# A nanobody against mRNA interferase

The binder covers a patch of mRNA interferase where a short strand and its flanking loops lie beside a helix. This surface mixes small nonpolar side chains, leucines and prolines with several acidic residues.

Target sequence: MSMSLLRRGQIVLVSFDPTVGSEARKTRPAVVVSNNAANSVAARSSQATITVLPVTSNTARVLPFQVLLPTDATGLDRDSKAQAEQVRTISVTRVIRPVGWVPAELMGAIDEALRVHLSL

Starting nanobody: EVQLVESGGRLVRTGGSLRLSCAASGYTSNTGFSGWFRQAPGKEREVVAAIIIRGSYTWYADSVKGRFTISRDNAKNTVYLQMNSLKPEDTAVYYCARKEPLVGNFIDSDEYDYWGQGTQVTVSS

Computed backbone of the complex, before any changes:
């Protein structure tokens, strides 16, 4: 299976679960944060990985290493937040479908959230 | 250390237009958001619009989309709110505010560090 496009700042729907016993699968939006050279390789290879920030619609509190993602700018169904503290590598095969994009200027906030969380 | 001063609030008729200004002085950060908030009598303060300080990203509350425009003049260190097609429901004291961190929730008034004194907008029927 080939992916037609994976770009930094894209929001994709991702299956985060390994299937464990009777556990239900969890599927969530995520922001692609790996660089585009790596993403281009991943678009052509089912053995590649990408790095993502999980997204949640629980916005009751948005922490200093998180970023509000407004529904009107992103293609998400609800106002949500990106969680830099949940950064993780996933197999490209976990990507289900595109959802939308983080506006370019809000990617600056995503970058800063990663720096805050990772002490860079 | 940033001082914000709003101006331009006045009485206007339903359907009218008005431009608010927010002049900033003192130390100003080159990152974060500027926002407009409003508070009607007996109601809680609510976000109206926000603009990123470096760049062009803007955000609007649903109640004002298509009618209000936030903008910025960096040379004058001033943020504007152009209000068109005004309705009586827009009657409020309007506040400008500045959020220095880029991260977090730019629509949450609790995350804004500096506030102006407010300017009254009254929309008559």
């Amino acid at each position: 299976m080939s992916m037609s496009l994976l770009r930094r700042g894209q929001i994709v729907l991702v299956s985060f679960d390994p299937t464990v016993g009777s556990e239900a699968r969890k599927t969530r939006p995520a922001v692609v944060v790996s660089n585009n050279a790596a993403n281009s390789v991943a678009a052509r290879s089912s053995q590649a990985t990408i790095t993502v920030l999980p997204v949640t619609s629980n916005t009751a509190r948005v922490l200093p290493f998180q970023v509000l993602l407004p529904t009107d700018a992103t293609g998400l169904d609800r106002d949500s937040k990106a969680q830099a503290e949940q950064v993780r590598t996933i197999s490209v095969t976990r990507v289900i479908r595109p959802v939308g994009w983080v506006p370019a200027e809000l990617m600056g906030a995503i970058d800063e959230a990663l720096r805050v969380h990772l002490s860079l | 250390e940033v001082q914000l001063v709003e101006s331009g609030g006045r009485l206007v008729r339903t359907g009218g237009s008005l431009r608010l200004s927010c002049a900033a002085s003192g130390y100003t950060s080159n990152t974060g958001f500027s926002g407009w908030f409003r508070q009607a009598p007996g109601k809680e303060r609510e976000v109206v619009a926000a603009i990123i300080i470096r760049g062009s990203y803007t955000w609007y509350a649903d109640s004002v989309k298509g009618r209000f425009t936030i903008s910025r003049d960096n040379a004058k260190n001033t943020v504007y709110l152009q209000m068109n097609s005004l309705k009586p429901e827009d009657t409020a004291v309007y506040y400008c505010a500045r959020k220095e961190p880029l991260v977090g929730n730019f629509i949450d008034s609790d995350e804004y560090d500096y506030w102006g004194q407010g300017t009254q907008v009254t929309v008559s029927s």

Numbering is sequential along each chain and follows no antibody scheme. Structures and effects on binding alike are computational judgments, drawn from predictions of the interface rather than from measurement.

At the start, the binder's CDR3 runs along the target strand, Gln66 to Leu68, and reaches the helix around Ala109. CDR2 covers target Pro70, Glu105 and their neighbours. Each candidate is a single edit to the incumbent, the best design so far, and is compared with it.

## CDR3 and the target strand

With tyrosine in place of Gly104, the binder is predicted to bind far less tightly. The backbone of this glycine hydrogen-bonds to the backbone of target Gln66 and Leu68, whereas the tyrosine candidate has no reliable placement. Backbone pairing brings chains close together, so there is probably no room for a ring. Gly104 stays.

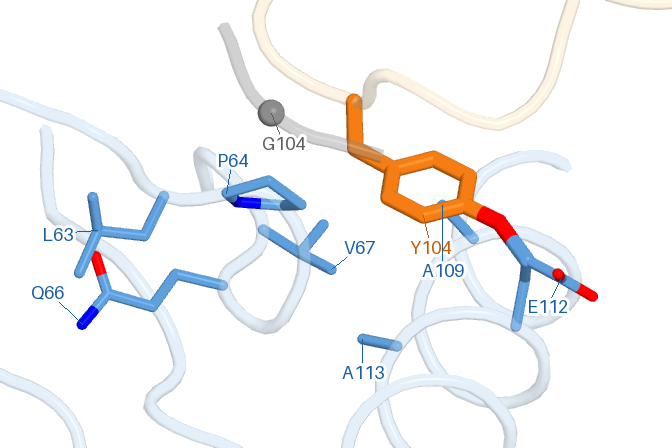
Tyrosine in place of binder Gly104, with the old residue gray, the new one orange and target residues, including Pro64, Gln66 and Val67, blue. Dashes in these pictures mark polar contacts in a single prediction; only those that persist from model to model count as bonds in the text.

Logged against the incumbent, tyrosine in place of binder Phe106 is computed to be far worse. The phenylalanine rests on target Leu68 and Pro70; after the edit, the binding geometry is uncertain. Tyrosine adds only a hydroxyl, which suggests that this nonpolar spot has little tolerance for extra length or polarity.

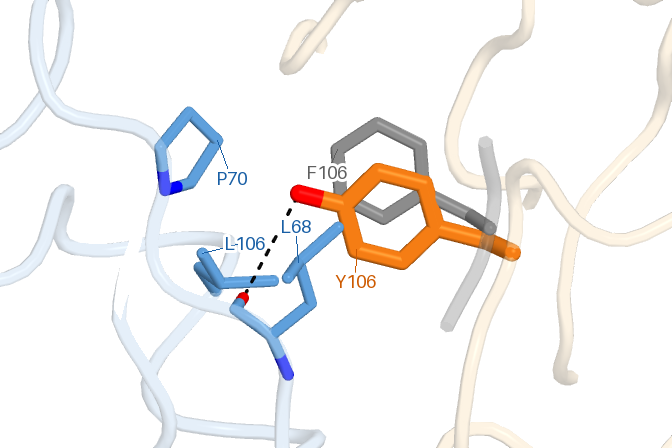
Tyrosine in place of binder Phe106, with target Leu68, Pro70 and Leu106.

With arginine in place of Glu111, the binder's modelled grip is far looser than before. This CDR3 glutamate only grazes target Val62, and the arginine candidate cannot be positioned with confidence. So faint a contact does not explain the loss, though reversing the charge may disturb the loop itself.

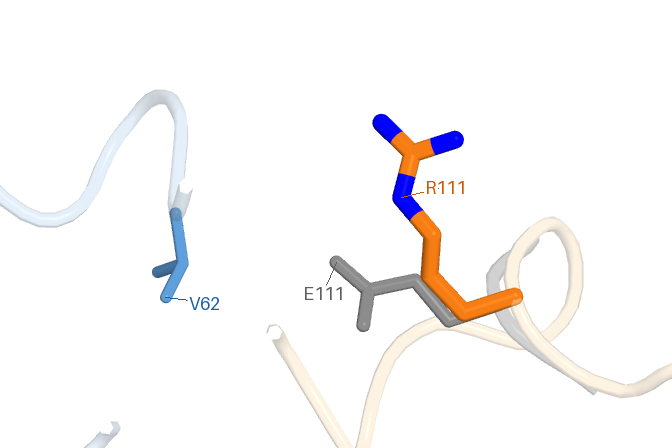
Arginine in place of binder Glu111, with target Val62.

If valine goes in place of Phe106, the prediction is that the binder will bind far worse. The ring's packing against target Leu68 and Pro70 gives way to an uncertain arrangement. Valine is nonpolar but probably too short to span both residues. Taken with the tyrosine result, this points to a need for both reach and a nonpolar tip.

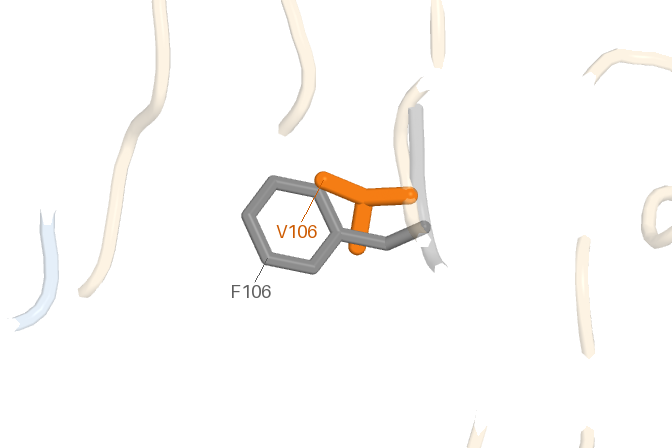
Valine in place of binder Phe106, with the old binder laid onto the new pose and no target residue near enough to draw.

## The loops flanking the strand

Serine in place of binder Trp59 is expected to weaken binding greatly. This CDR2 tryptophan lies against target Pro70, and no dependable complex emerges without it. Aromatic faces pack well on proline rings, and a small polar serine probably cannot supply that surface.

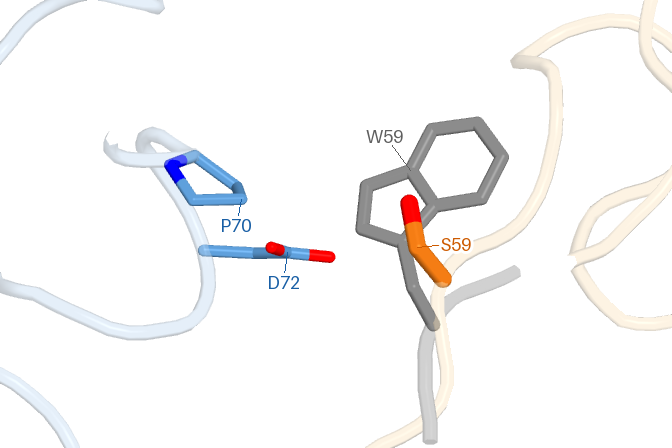
Serine in place of binder Trp59, with target Pro70 and Asp72.

All told, the candidate with methionine in place of Asn105 is predicted to bind far more weakly. The CDR3 asparagine sits against target Val62 and Leu68, while the methionine candidate's position is unresolved. Nonpolar neighbours do not guarantee that a nonpolar replacement fits: the longer chain may crowd the site, or the amide may help shape the loop.

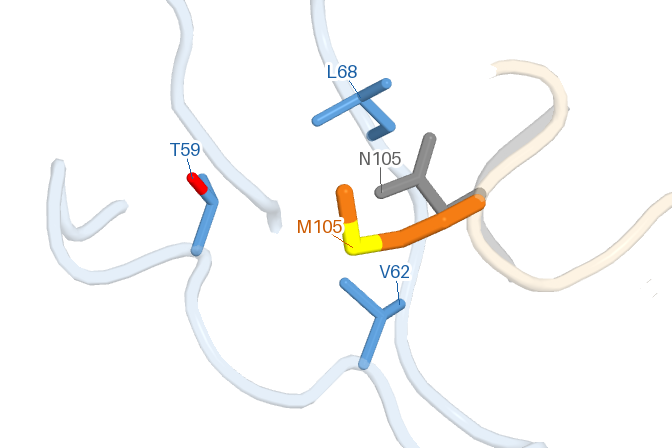
Methionine in place of binder Asn105, with target Thr59, Val62 and Leu68.

## Along the target helix

With serine in place of Leu102, the binder appears in the computation to bind far less tightly. This CDR3 leucine covers target Gly108 and Ala109; with serine, no trustworthy contacts can be read. Those small residues leave a shallow stretch of helix that probably needs a sizeable nonpolar side chain to cover it.

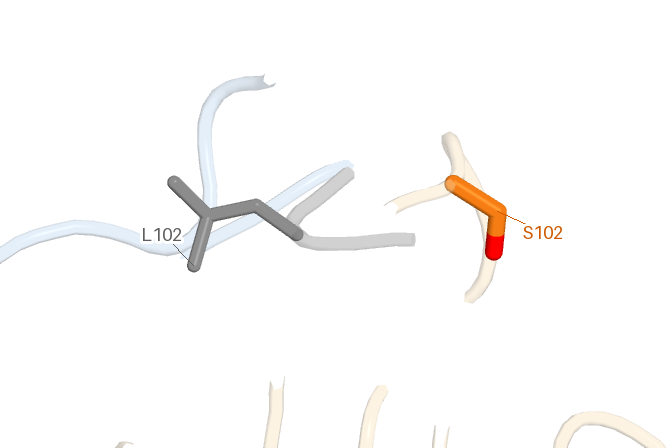
Serine in place of binder Leu102, with the old binder overlaid on the new pose and no target residue within drawing range.

Against the incumbent, serine in place of binder Val103 registers as better in predicted binding. Valine packs against target Pro64, Glu112 and Ala113. Serine still touches the last two, and adds hydrogen bonds to the backbone of Pro64 and, through both its side chain and its backbone, to Glu112. A small hydroxyl seems to satisfy polar groups that valine merely covers. The Ser103 candidate becomes the incumbent.

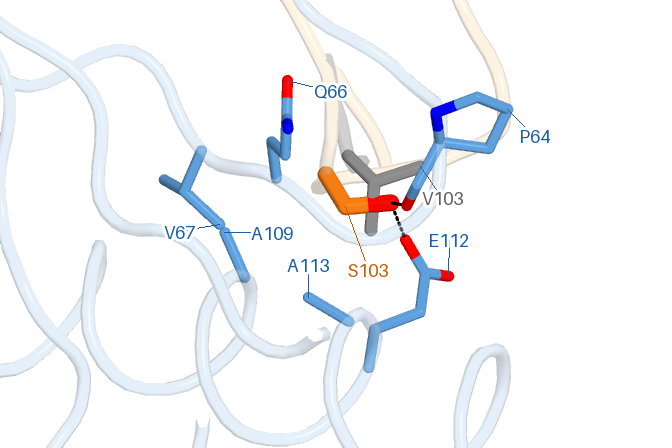
Serine in place of binder Val103, with target residues including Pro64, Glu112 and Ala113.

With asparagine in place of Gly55, the binder's computed hold is much looser. The CDR2 glycine just brushes target Glu105, and the edited binder has no well-defined placement. That contact says little about the cause. Glycine may permit a turn that positions the neighbouring binder residues, Ser56 and Tyr57, against the helix.

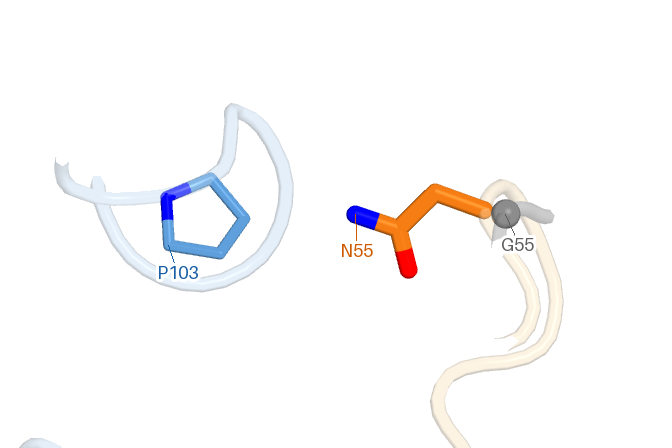
Asparagine in place of binder Gly55, with the old binder laid onto the new pose and target Pro103 drawn.

## Around target Leu68 and the adjacent helix

If leucine goes in place of Ile107, the binder is predicted to bind better. Both side chains lean on target Leu68 from CDR3, so the contacts alone do not explain the gain. Leucine branches farther from the backbone and may settle more comfortably on the same partner. Leu107 joins Ser103 in the incumbent.

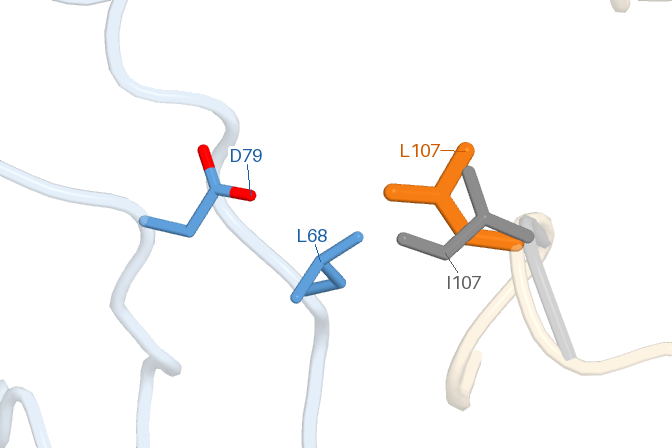
Leucine in place of binder Ile107, with target Leu68 and Asp79.

Serine in place of binder Asn105 is expected to weaken binding. It keeps the asparagine's partners, target Val62 and Leu68, but as a shorter side chain it may cover them less fully. The loss is milder than with methionine, consistent with a site suited to compact polar residues. Asn105 stays.

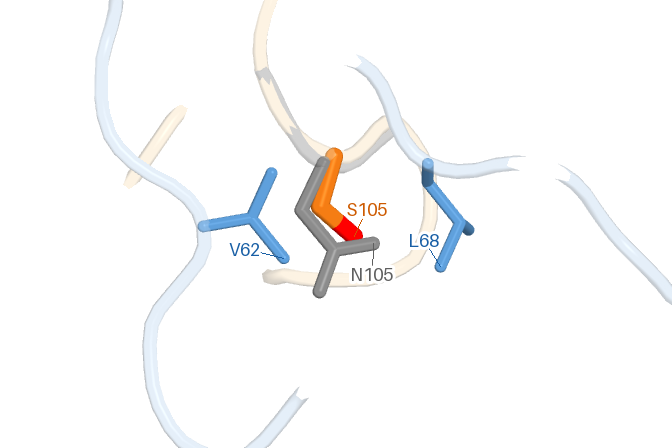
Serine in place of binder Asn105, with target Val62 and Leu68.

Overall, the candidate with valine in place of Leu102 has far weaker modelled binding. In the incumbent, the leucine covers target Gly108 and Ala109, and its backbone hydrogen-bonds to target Glu112. Valine touches Ala109 and Glu112 but loses Gly108 and that bond, and binder Ser103 also loses its hydrogen bonds to Glu112. A shorter side chain branched near the backbone seems to shift the loop, spreading the cost to its neighbour.

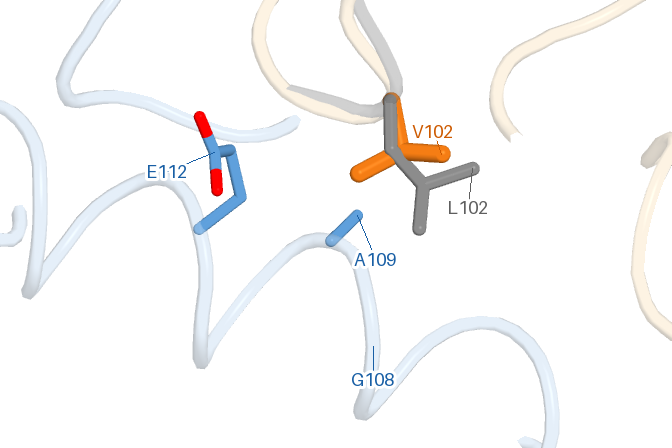
Valine in place of binder Leu102, with target Gly108, Ala109 and Glu112.

With phenylalanine in place of Asn105, the binder is computed to bind far less tightly. The asparagine's fit against target Val62 and Leu68 is replaced by no credible arrangement. Methionine and phenylalanine both fare much worse than asparagine, so nonpolar bulk is the likely problem here.

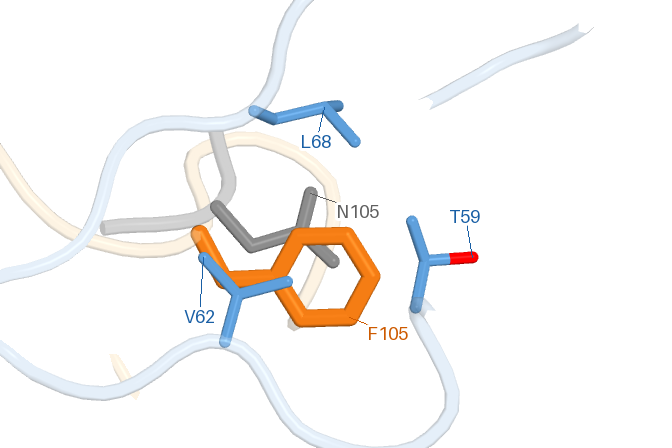
Phenylalanine in place of binder Asn105, with target Thr59, Val62 and Leu68.

## The flanks of CDR3

Set against the incumbent, asparagine in place of binder Lys99 is predicted to be far worse. The lysine has no consistent contact with the target, yet the complex becomes uncertain without it. Contacts offer no explanation; the lysine may support the shape of CDR3 from within the nanobody.

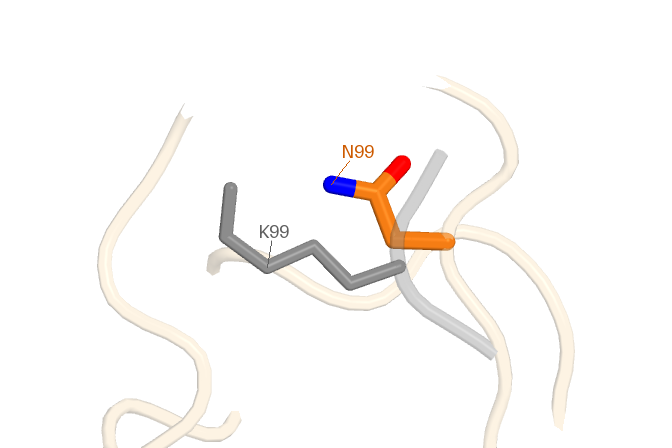
Asparagine in place of binder Lys99, with the old binder superposed on the new pose and no target residue close enough to show.

With phenylalanine in place of Glu111, the binder's predicted grip is far looser than before. Both residues only skim target Val62, which leaves the drop unexplained. Arginine and phenylalanine each add bulk and remove a negative charge, and either change could unsettle the loop.

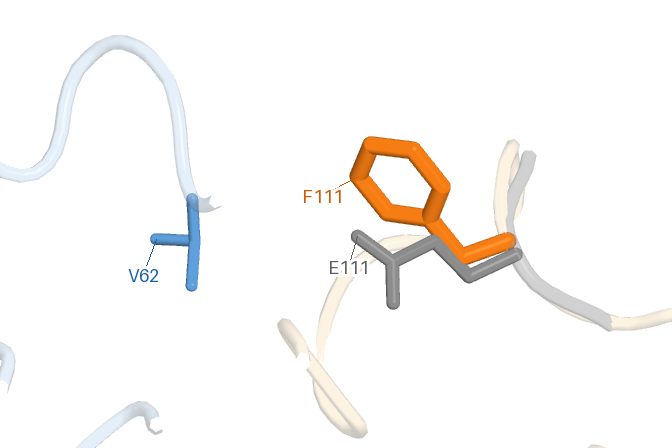
Phenylalanine in place of binder Glu111, with target Val62.

## Between target Pro64 and Glu112

If arginine goes in place of Pro101, the binder is expected to bind better. The CDR3 proline makes only glancing contact with target Glu112, while arginine packs against target Pro64. Its long side chain probably helps by reaching loop surface that proline cannot. Despite the nearby glutamate, no salt bridge is seen. Arg101 is carried forward with Ser103 and Leu107.

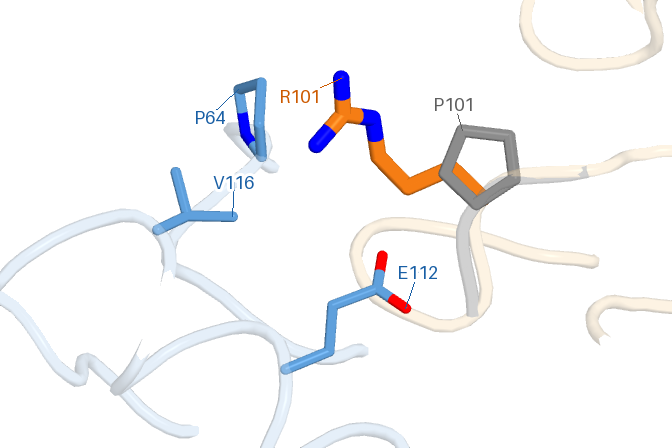
Arginine in place of binder Pro101, with target Pro64, Glu112 and Val116.

Valine in place of binder Ser103 is expected to weaken binding. Valine again lies against target Pro64, Glu112 and Ala113, but the serine's hydrogen bonds disappear. Binder Arg101 also loses its contact with Pro64, and binder Leu102 its backbone bond to Glu112. The serine thus appears to hold its neighbours in position as well, and it stays.

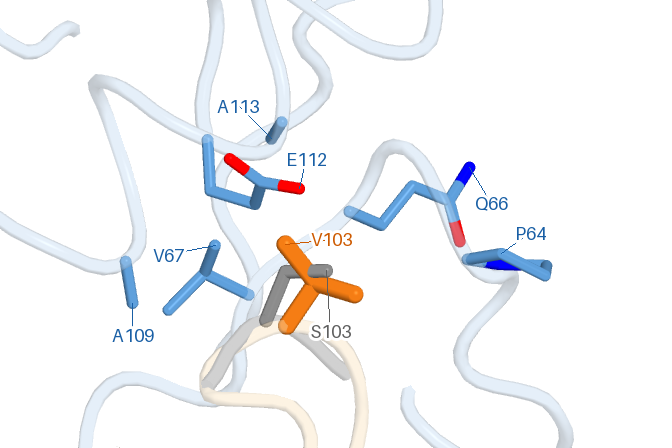
Valine in place of binder Ser103, with target residues including Pro64, Glu112 and Ala113.

## The whole interface

The best-ranked design carries arginine in place of Pro101, serine in place of Val103 and leucine in place of Ile107. Its predicted binding is far better than that of the start, and its interface is modelled with confidence.

Final nanobody: EVQLVESGGRLVRTGGSLRLSCAASGYTSNTGFSGWFRQAPGKEREVVAAIIIRGSYTWYADSVKGRFTISRDNAKNTVYLQMNSLKPEDTAVYYCARKERLSGNFLDSDEYDYWGQGTQVTVSS

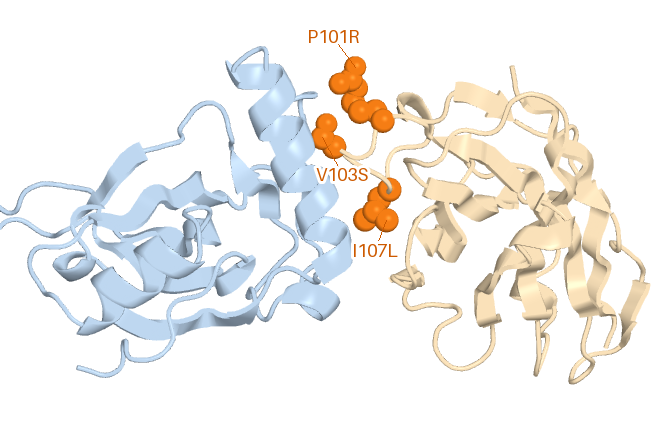
The final complex, with the target pale blue, the binder pale orange and the side chains that differ from the start as orange spheres.

Along the target strand, the predictions favor glycine at binder position 104 for backbone pairing with Gln66 and Leu68. Next come a compact asparagine at 105, phenylalanine at 106 and leucine at 107, all gathered around target Leu68. Toward the helix, they favor leucine at binder position 102 over target Gly108 and Ala109, serine at 103 to link target Pro64 and Glu112 by hydrogen bonds, and arginine at 101 to reach Pro64.

In CDR2, they favor keeping Trp59 on target Pro70. Binder Ile52, Ser56 and Tyr57 meet target Glu105, binder Phe33 rests on target Leu106, and binder Lys65 forms a salt bridge with target Asp72, which also lies near the like charge of binder Asp62. Of these binder residues only Trp59 is varied, so the preferences of the rest remain open.

The predictions argue against bulk at binder positions 104 and 105, smaller side chains at 59, 102, 105 and 106, and a hydroxyl on the ring at 106. They also favor retaining binder Gly55, Lys99 and Glu111, where every replacement tried carries a large predicted cost despite little or no contact with the target.